# Substitutions in a nanobody directed at a bacterial MbtH domain protein

The target is a bacterial MbtH domain protein: MDELVQRLSEGKHPVEVGLRPEKTVTAFKESIDRGYVYIKFTQTRGGTELGVQLDEKACNFQTTNFEQATGTAHIEGDLTLNYVKVRCIADINLPTLTGEGNLEPVTEVTVA

The starting nanobody, numbered sequentially along its chain, is: QVQLVESGGGVVQPGRSLRLSCAASGFTSSINAMGWYRQAPGKQRELVASIWSIGGRTNYADSVKGRFTISRDNSKNTMYLQMNSLKPEDTAVYYCATSESNSVGEEVYYHWGQGTQVTVSS

Modelled complex:
Amino acid sequence: MDELVQRLSEGKHPVEVGLRPEKTVTAFKESIDRGYVYIKFTQTRGGTELGVQLDEKACNFQTTNFEQATGTAHIEGDLTLNYVKVRCIADINLPTLTGEGNLEPVTEVTVA
Amino acid sequence: QVQLVESGGGVVQPGRSLRLSCAASGFTSSINAMGWYRQAPGKQRELVASIWSIGGRTNYADSVKGRFTISRDNSKNTMYLQMNSLKPEDTAVYYCATSESNSVGEEVYYHWGQGTQVTVSS
């Protein structure tokens, strides 16, 4: 398995939301509403920014207050990184738009 | 097979402009990130600009922000880098790259073009 994928699948890693030109909670909310967010793993060489297709049923915003920029957003979604299908799991603190995340390699069940 | 061909490099005076093109073929997926990297003699290859397929999102190195503009034309499968207000420090070989996924980073796997030389000198 790809070494970057394996490394990011072991334990929890610092992440931040990939937003341009400024990191705002409003922009993050709009990305969530579109079903696609960018998550940057900041402790790799140069950082690794991933486009994540959100799995809305797995995300959790019960402790999230987007208007007051408080709480934590739990996000989960899918992508392919270095030819490995993975799930990205991250908890993002709204006041900072940073948090912790990890990858989980996906083993597809092939239906014959 | 993905193939990337850069063009548009050359020798120009400081303050002038160049437009680089990257023609791509052999893509099997429309979900990808493309970018321009550059490498000056004796230095490591660095990201200059990137553009993601979803949302048209772009990113620029601080050293080129406000001077360079990345764009893509999906109908021609071509990416462009408009380089304005060129400086001697921009002298490098410029490489087109794609990661067949919507991911960017130094540890992400890319397909690379052969490079095009940009020289900014008096």

Every structure and binding outcome described here is a computational prediction, not a measurement.

## 1. Y109Q

Binder Tyr109, in CDR3, hydrogen-bonds to target Asp2 and rests against Asn82 and Tyr83. As far as binding the target goes, Y109Q is predicted to be strongly detrimental. The mutant cannot be placed reliably on the target, so the cause is unclear.

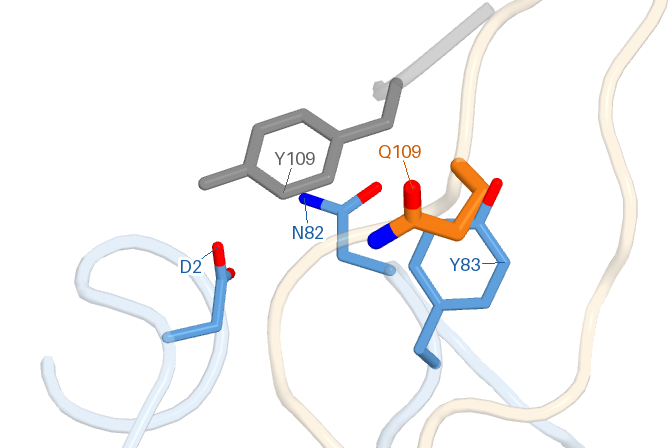
Y109Q overlaid on the earlier pose near target Asp2, Asn82 and Tyr83, with the old side chain gray, the new orange and target residues blue. Only one of the repeated predictions is pictured each time, with dashes for its possible hydrogen bonds; the description keeps to bonds found in a majority of the models.

## 2. N59Y, E100L, E106I

Binder Asn59 hydrogen-bonds to target Arg20, Glu100 grazes target Tyr83, and Glu106 forms a salt bridge with target Arg45. Bearing these substitutions, the binder is expected to bind far less strongly. No dependable complex emerges, and the three effects cannot be separated.

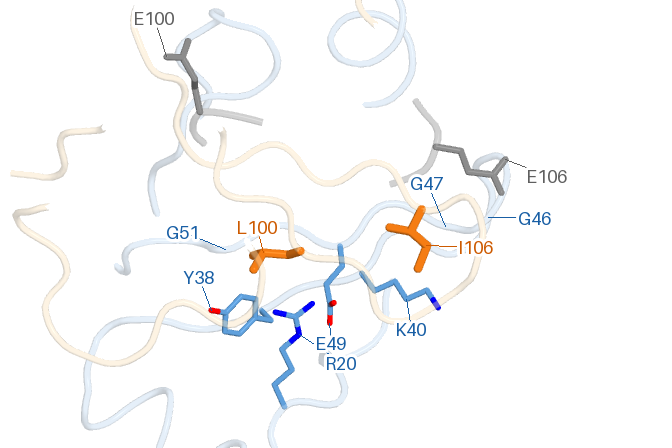
E106I and E100L, with target residues including Arg20, Tyr38 and Glu49.

## 3. I54K, S101H, E106Q

Binder Ile54, Ser101 and Glu106 contact target Tyr36, Thr80 and Arg45, respectively. Carrying all three substitutions, the binder is severely impaired in predicted binding relative to the running best. Its placement is again uncertain, leaving the loss unexplained.

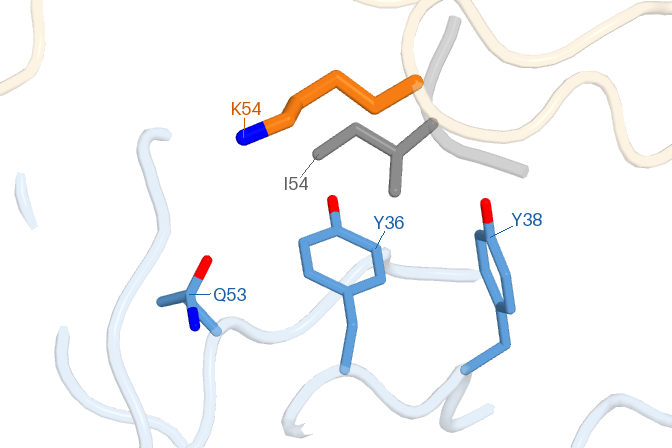
I54K overlaid on the earlier pose near target Tyr36, Tyr38 and Gln53.

## 4. S103A

Binder Ser103 lightly touches target Glu49, Leu50, Leu79, Thr80 and Leu81. For binding, S103A is predicted to be beneficial, and this mutant becomes the running best. Ala103 stays beside target Glu49, Leu50 and Leu81, while binder Trp52 gains packing against target Leu50 and Gly51. A methyl group probably suits these leucine-rich surroundings better than a hydroxyl.

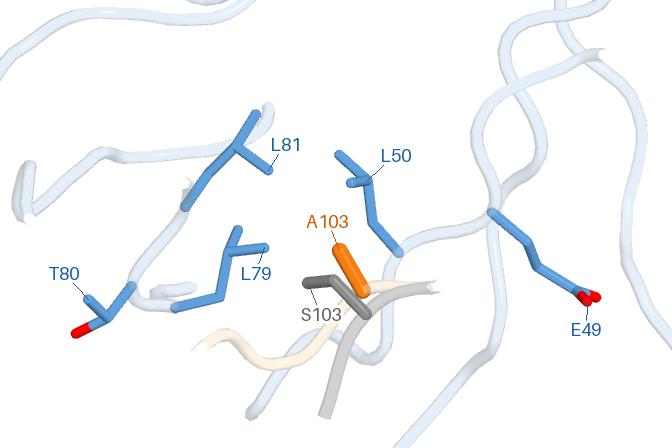
S103A among target Glu49, Leu50, Leu79, Thr80 and Leu81.

## 5. A103K

Lysine replaces the new alanine beside target Leu50 and Leu81. Bearing A103K, the binder is predicted to bind much less strongly. No reliable pose results, plausibly because a long, charged side chain cannot fit among the leucines.

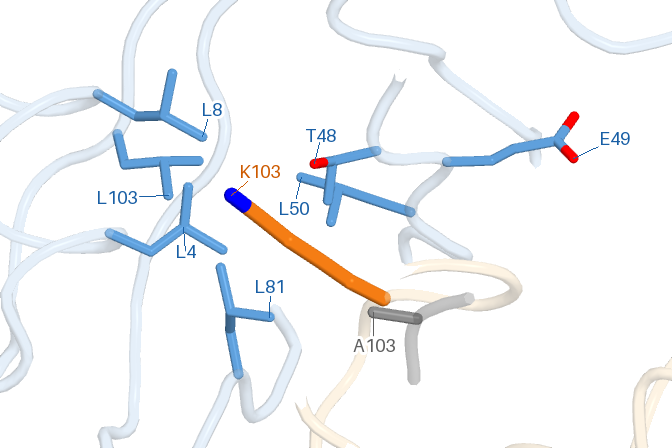
A103K overlaid on the earlier pose, with target residues including Leu4, Leu50 and Leu81.

## 6. E106D

This substitution shortens binder Glu106, the salt-bridge partner of target Arg45. Carrying E106D, the binder is essentially unchanged in computed binding, and the running best stands. Asp106 lies against Arg45 without the salt bridge, suggesting that the charge pair contributes little.

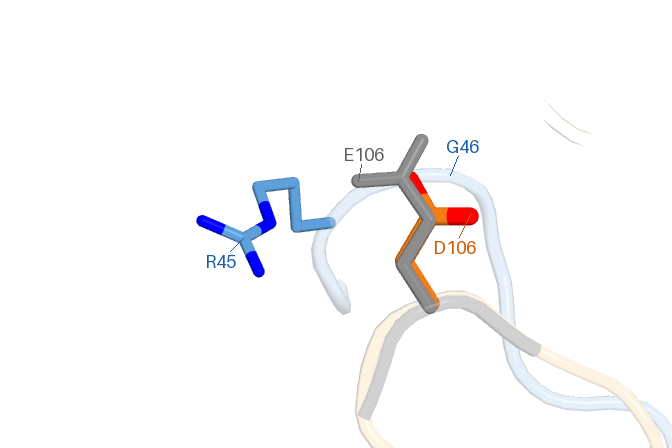
E106D beside target Arg45 and Gly46.

## 7. E106W

The same glutamate, paired with target Arg45, now becomes a large aromatic residue. As far as modelled binding goes, E106W is roughly neutral and is not retained. Trp106 still packs against Arg45, as binder Glu107 now does, so neither size nor charge appears critical at position 106.

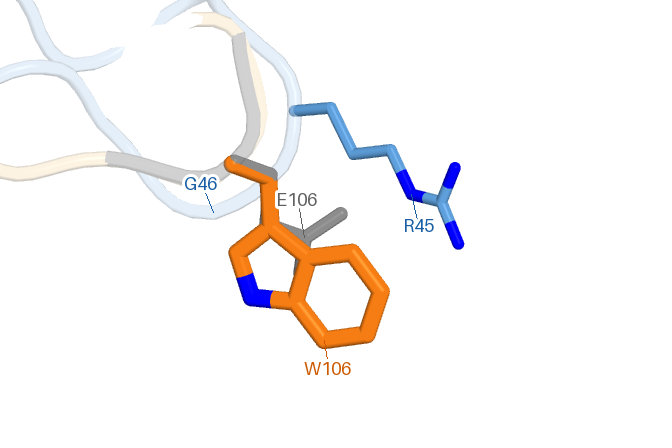
E106W beside target Arg45 and Gly46.

## 8. I54E, R57Q, Y109D

Binder Ile54 rests on target Tyr36, and binder Tyr109 bonds to target Asp2. Binder Arg57 forms a salt bridge with target Glu49 but approaches the like-charged Arg20. With these substitutions, the binder is predicted to bind about as strongly, and none is kept. The Tyr36 and Asp2 contacts disappear, while Gln57 hydrogen-bonds to Glu49. Reduced repulsion from Arg20 may offset the losses.

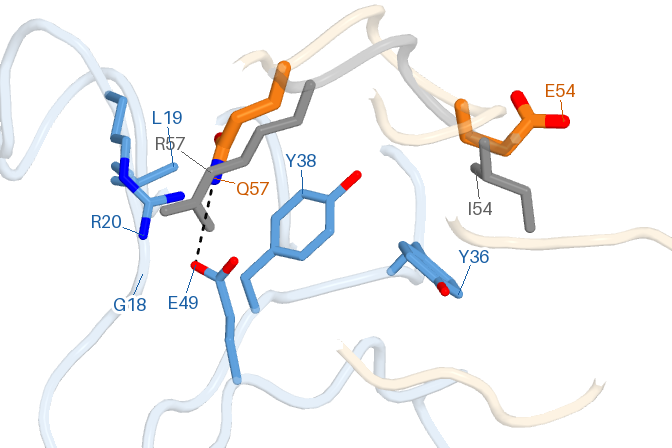
R57Q and I54E, with target residues including Arg20, Tyr36 and Glu49.

## 9. T58D

Binder Thr58 only brushes target Arg20. Carrying T58D, the binder is about level with the running best in predicted binding, so threonine stays. Asp58 hydrogen-bonds to Arg20 through its backbone, and the added carboxylate apparently offers little.

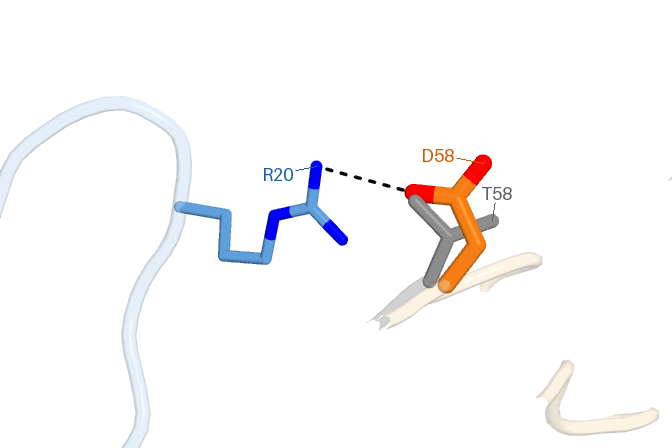
T58D beside target Arg20.

## 10. R57Y, V104I, Y109E

Binder Arg57 lies among target Gly18, Arg20, Tyr38 and Glu49. Binder Val104 pairs with the backbone of target Glu49, and Tyr109 reaches target Asp2. In terms of binding, the combination is predicted to be beneficial and becomes the running best.

Tyr57 packs against target Arg20 and Tyr38 and hydrogen-bonds to Arg34. Ile104 preserves the backbone pairing, and Glu109 holds target Asn82 and Tyr83 despite nearing the acidic Asp2. Exchanging a positive charge for an aromatic ring beside Arg20 may help, although no substitution is tested alone.

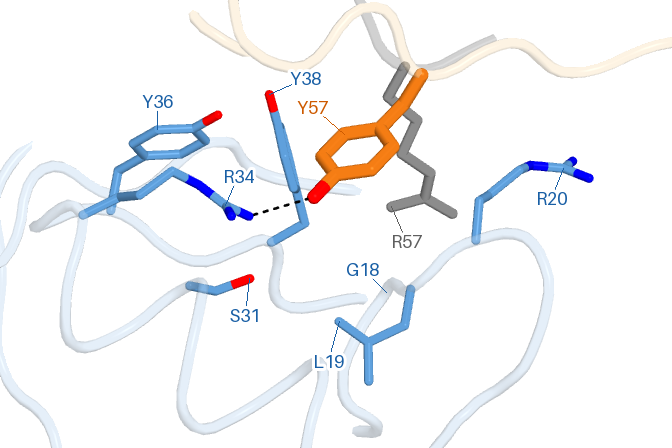
R57Y, with target residues including Arg20, Arg34 and Tyr38.

## 11. W52F, S101D, E109N

Binder Trp52 contacts target Tyr38 and Gly51, Ser101 target Leu81 and Asn82, and Glu109 target Asn82 and Tyr83. Bearing these substitutions, the binder is expected to bind less strongly. Phe52 keeps Tyr38, but Asn109 loses Tyr83. Asp101 adds packing against target Thr80, while binder Asn102 loses its hydrogen bonds to that residue. These CDR3 disturbances may account for the decline.

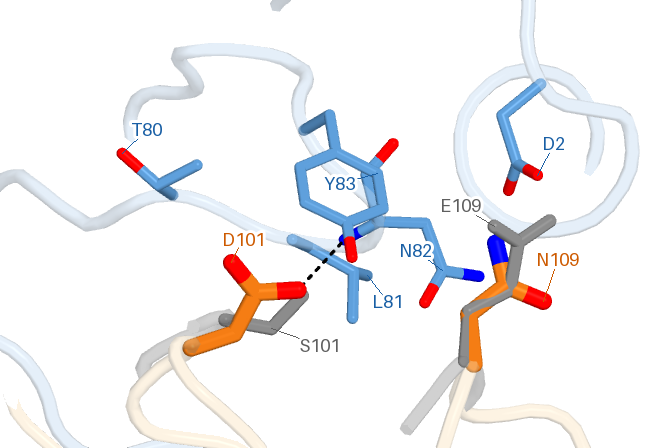
S101D and E109N, with target residues including Thr80, Leu81 and Tyr83.

## 12. E109Y

Binder Glu109, close to target Asp2, reverts to tyrosine. Carrying E109Y, the binder is practically unchanged in predicted binding, and glutamate remains in the running best. The hydrogen bond to Asp2 returns but seems to matter little; both residues make the contacts with target Asn82 and Tyr83.

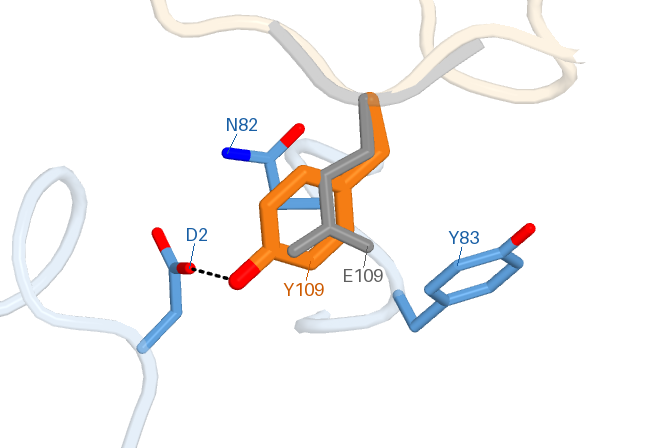
E109Y near target Asp2, Asn82 and Tyr83.

## 13. W52F, G55D, E109R

Binder Trp52 rests on target Tyr38 and Gly51, Gly55 has no stable partner, and Glu109 lies near target Asp2. Where binding is concerned, this set is predicted to be highly beneficial and becomes the running best.

Phe52 keeps the Tyr38 contact, and Asp55 adds packing and a hydrogen bond there. Arg109 retains target Asn82 and Tyr83 without placing an acid beside Asp2. Fuller engagement of Tyr38 and better charge matching are plausible contributors, in unknown proportions.

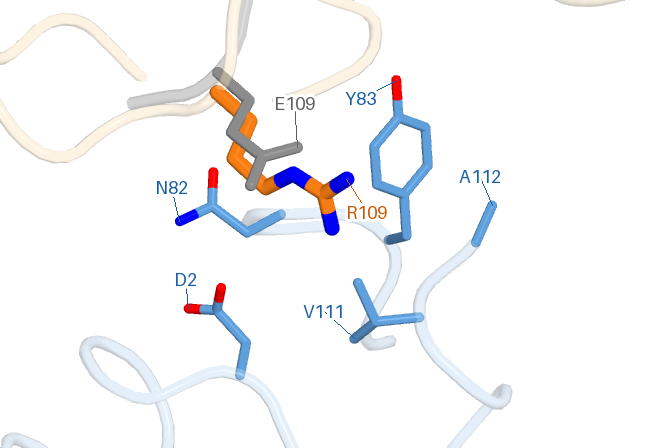
E109R, with target residues including Asp2, Asn82 and Tyr83.

## 14. D55G, N102V, R109K

Binder Asp55 hydrogen-bonds to target Tyr38, Asn102 to target Gly51 and Thr80, and Arg109 to target Asn82. With these substitutions, the binder is computed to bind far less strongly. No trustworthy pose is available, but glycine and valine cannot form side-chain hydrogen bonds, which may contribute.

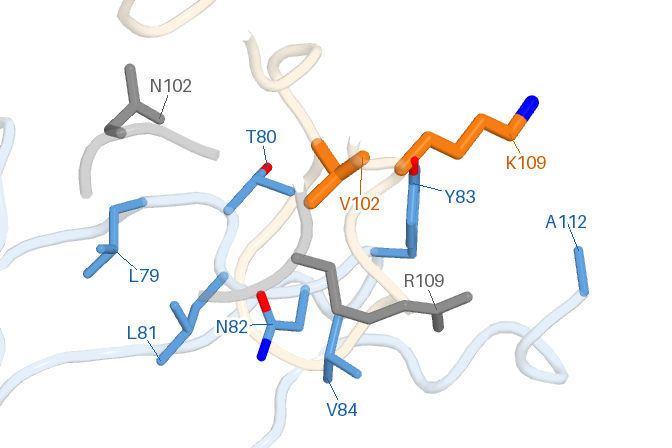
N102V and R109K overlaid on the earlier pose, with target residues including Thr80, Asn82 and Tyr83.

## 15. F52R, Y57F, E107D

Binder Phe52 touches target Tyr38, and Tyr57 now hydrogen-bonds to target Glu49. Binder Glu107 forms a salt bridge with target Arg7 and bonds to the Arg45 backbone. Carrying these substitutions, the binder is greatly impaired in predicted binding. Arg52 still meets Tyr38, but Phe57 keeps only target Arg20, and Asp107 loses both Arg7 and Arg45. The missing hydroxyl and shorter acid may both be costly.

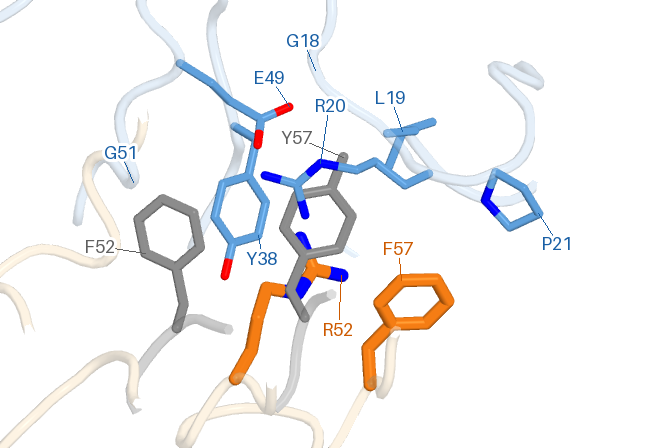
Y57F and F52R, with target residues including Arg20, Tyr38 and Glu49.

## 16. D55G, V108A, R109P

Binder Asp55 engages target Tyr38, Val108 skims target Thr48, Leu81 and Asn82, and the Arg109 backbone bonds to target Asn82. For binding, the combination is predicted to be severely detrimental. Gly55 scarcely reaches Tyr38, Ala108 makes only light contacts, and Pro109 has no stable partner. Proline lacks an amide hydrogen and constrains the backbone, which may explain why binder positions 109 and 107 both release Asn82.

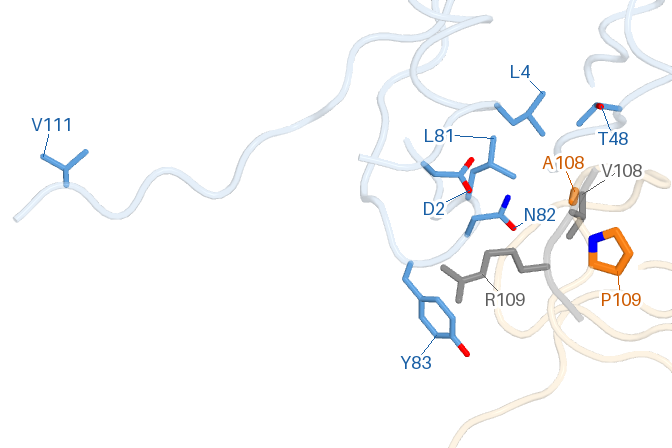
R109P and V108A, with target residues including Leu81, Asn82 and Tyr83.

## 17. F52I, Y57F, N59D

Binder Phe52 lies on target Tyr38, while binder Tyr57 and Asn59 hydrogen-bond to target Glu49. Bearing these substitutions, the binder is predicted to bind much less strongly. Ile52 and Phe57 still contact Tyr38, but both bonds to Glu49 vanish, and Asp59 brings a negative charge beside it. Replacing hydrogen bonds with repulsion is a likely cause.

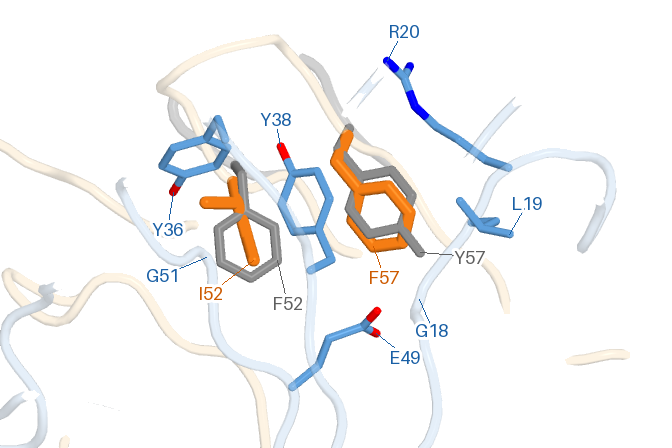
Y57F and F52I, with target residues including Arg20, Tyr38 and Glu49.

## The best design and the target's preferences

Mutant 13 ranks highest, with far better predicted binding than the start, from which it differs by W52F, G55D, R57Y, S103A, V104I and Y109R.

Its sequence is: QVQLVESGGGVVQPGRSLRLSCAASGFTSSINAMGWYRQAPGKQRELVASIFSIDGYTNYADSVKGRFTISRDNSKNTMYLQMNSLKPEDTAVYYCATSESNAIGEEVRYHWGQGTQVTVSS

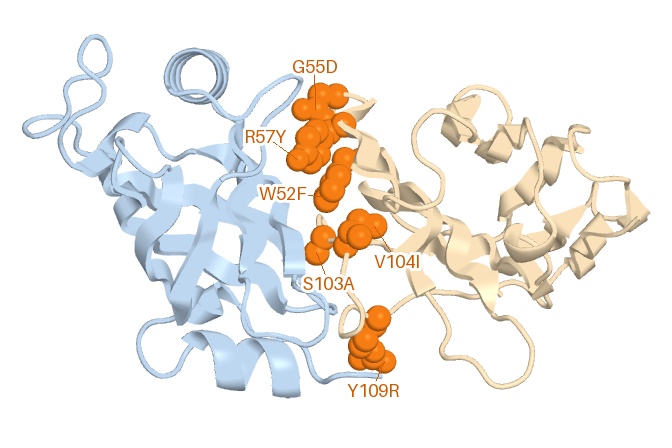
The final complex, with the target pale blue, the binder pale orange and side chains differing from the start as orange spheres.

In CDR2, the predictions favor aromatic residues at binder positions 52 and 57 and aspartate at 55, all gathered around target Tyr38. They also favor hydrogen-bond donors, binder Tyr57 and Asn59, facing target Glu49.

In CDR3, they favor a small, nonpolar alanine at 103, flanked by Asn102 and Ile104, whose backbones pair with target strands. Binder Glu107 has the length to reach target Arg7, and Arg109 lies against target Asn82 and Tyr83. Position 109 also accepts tyrosine or glutamate, and 106 tolerates aspartate or tryptophan.

The predictions disfavor lysine at 103 and, in the starting design, glutamine at 109. On the less direct evidence of combined substitutions, they also argue against proline at 109, an acid at 59, shortening Glu107, and removing the polar groups of Asp55, Tyr57 or Asn102.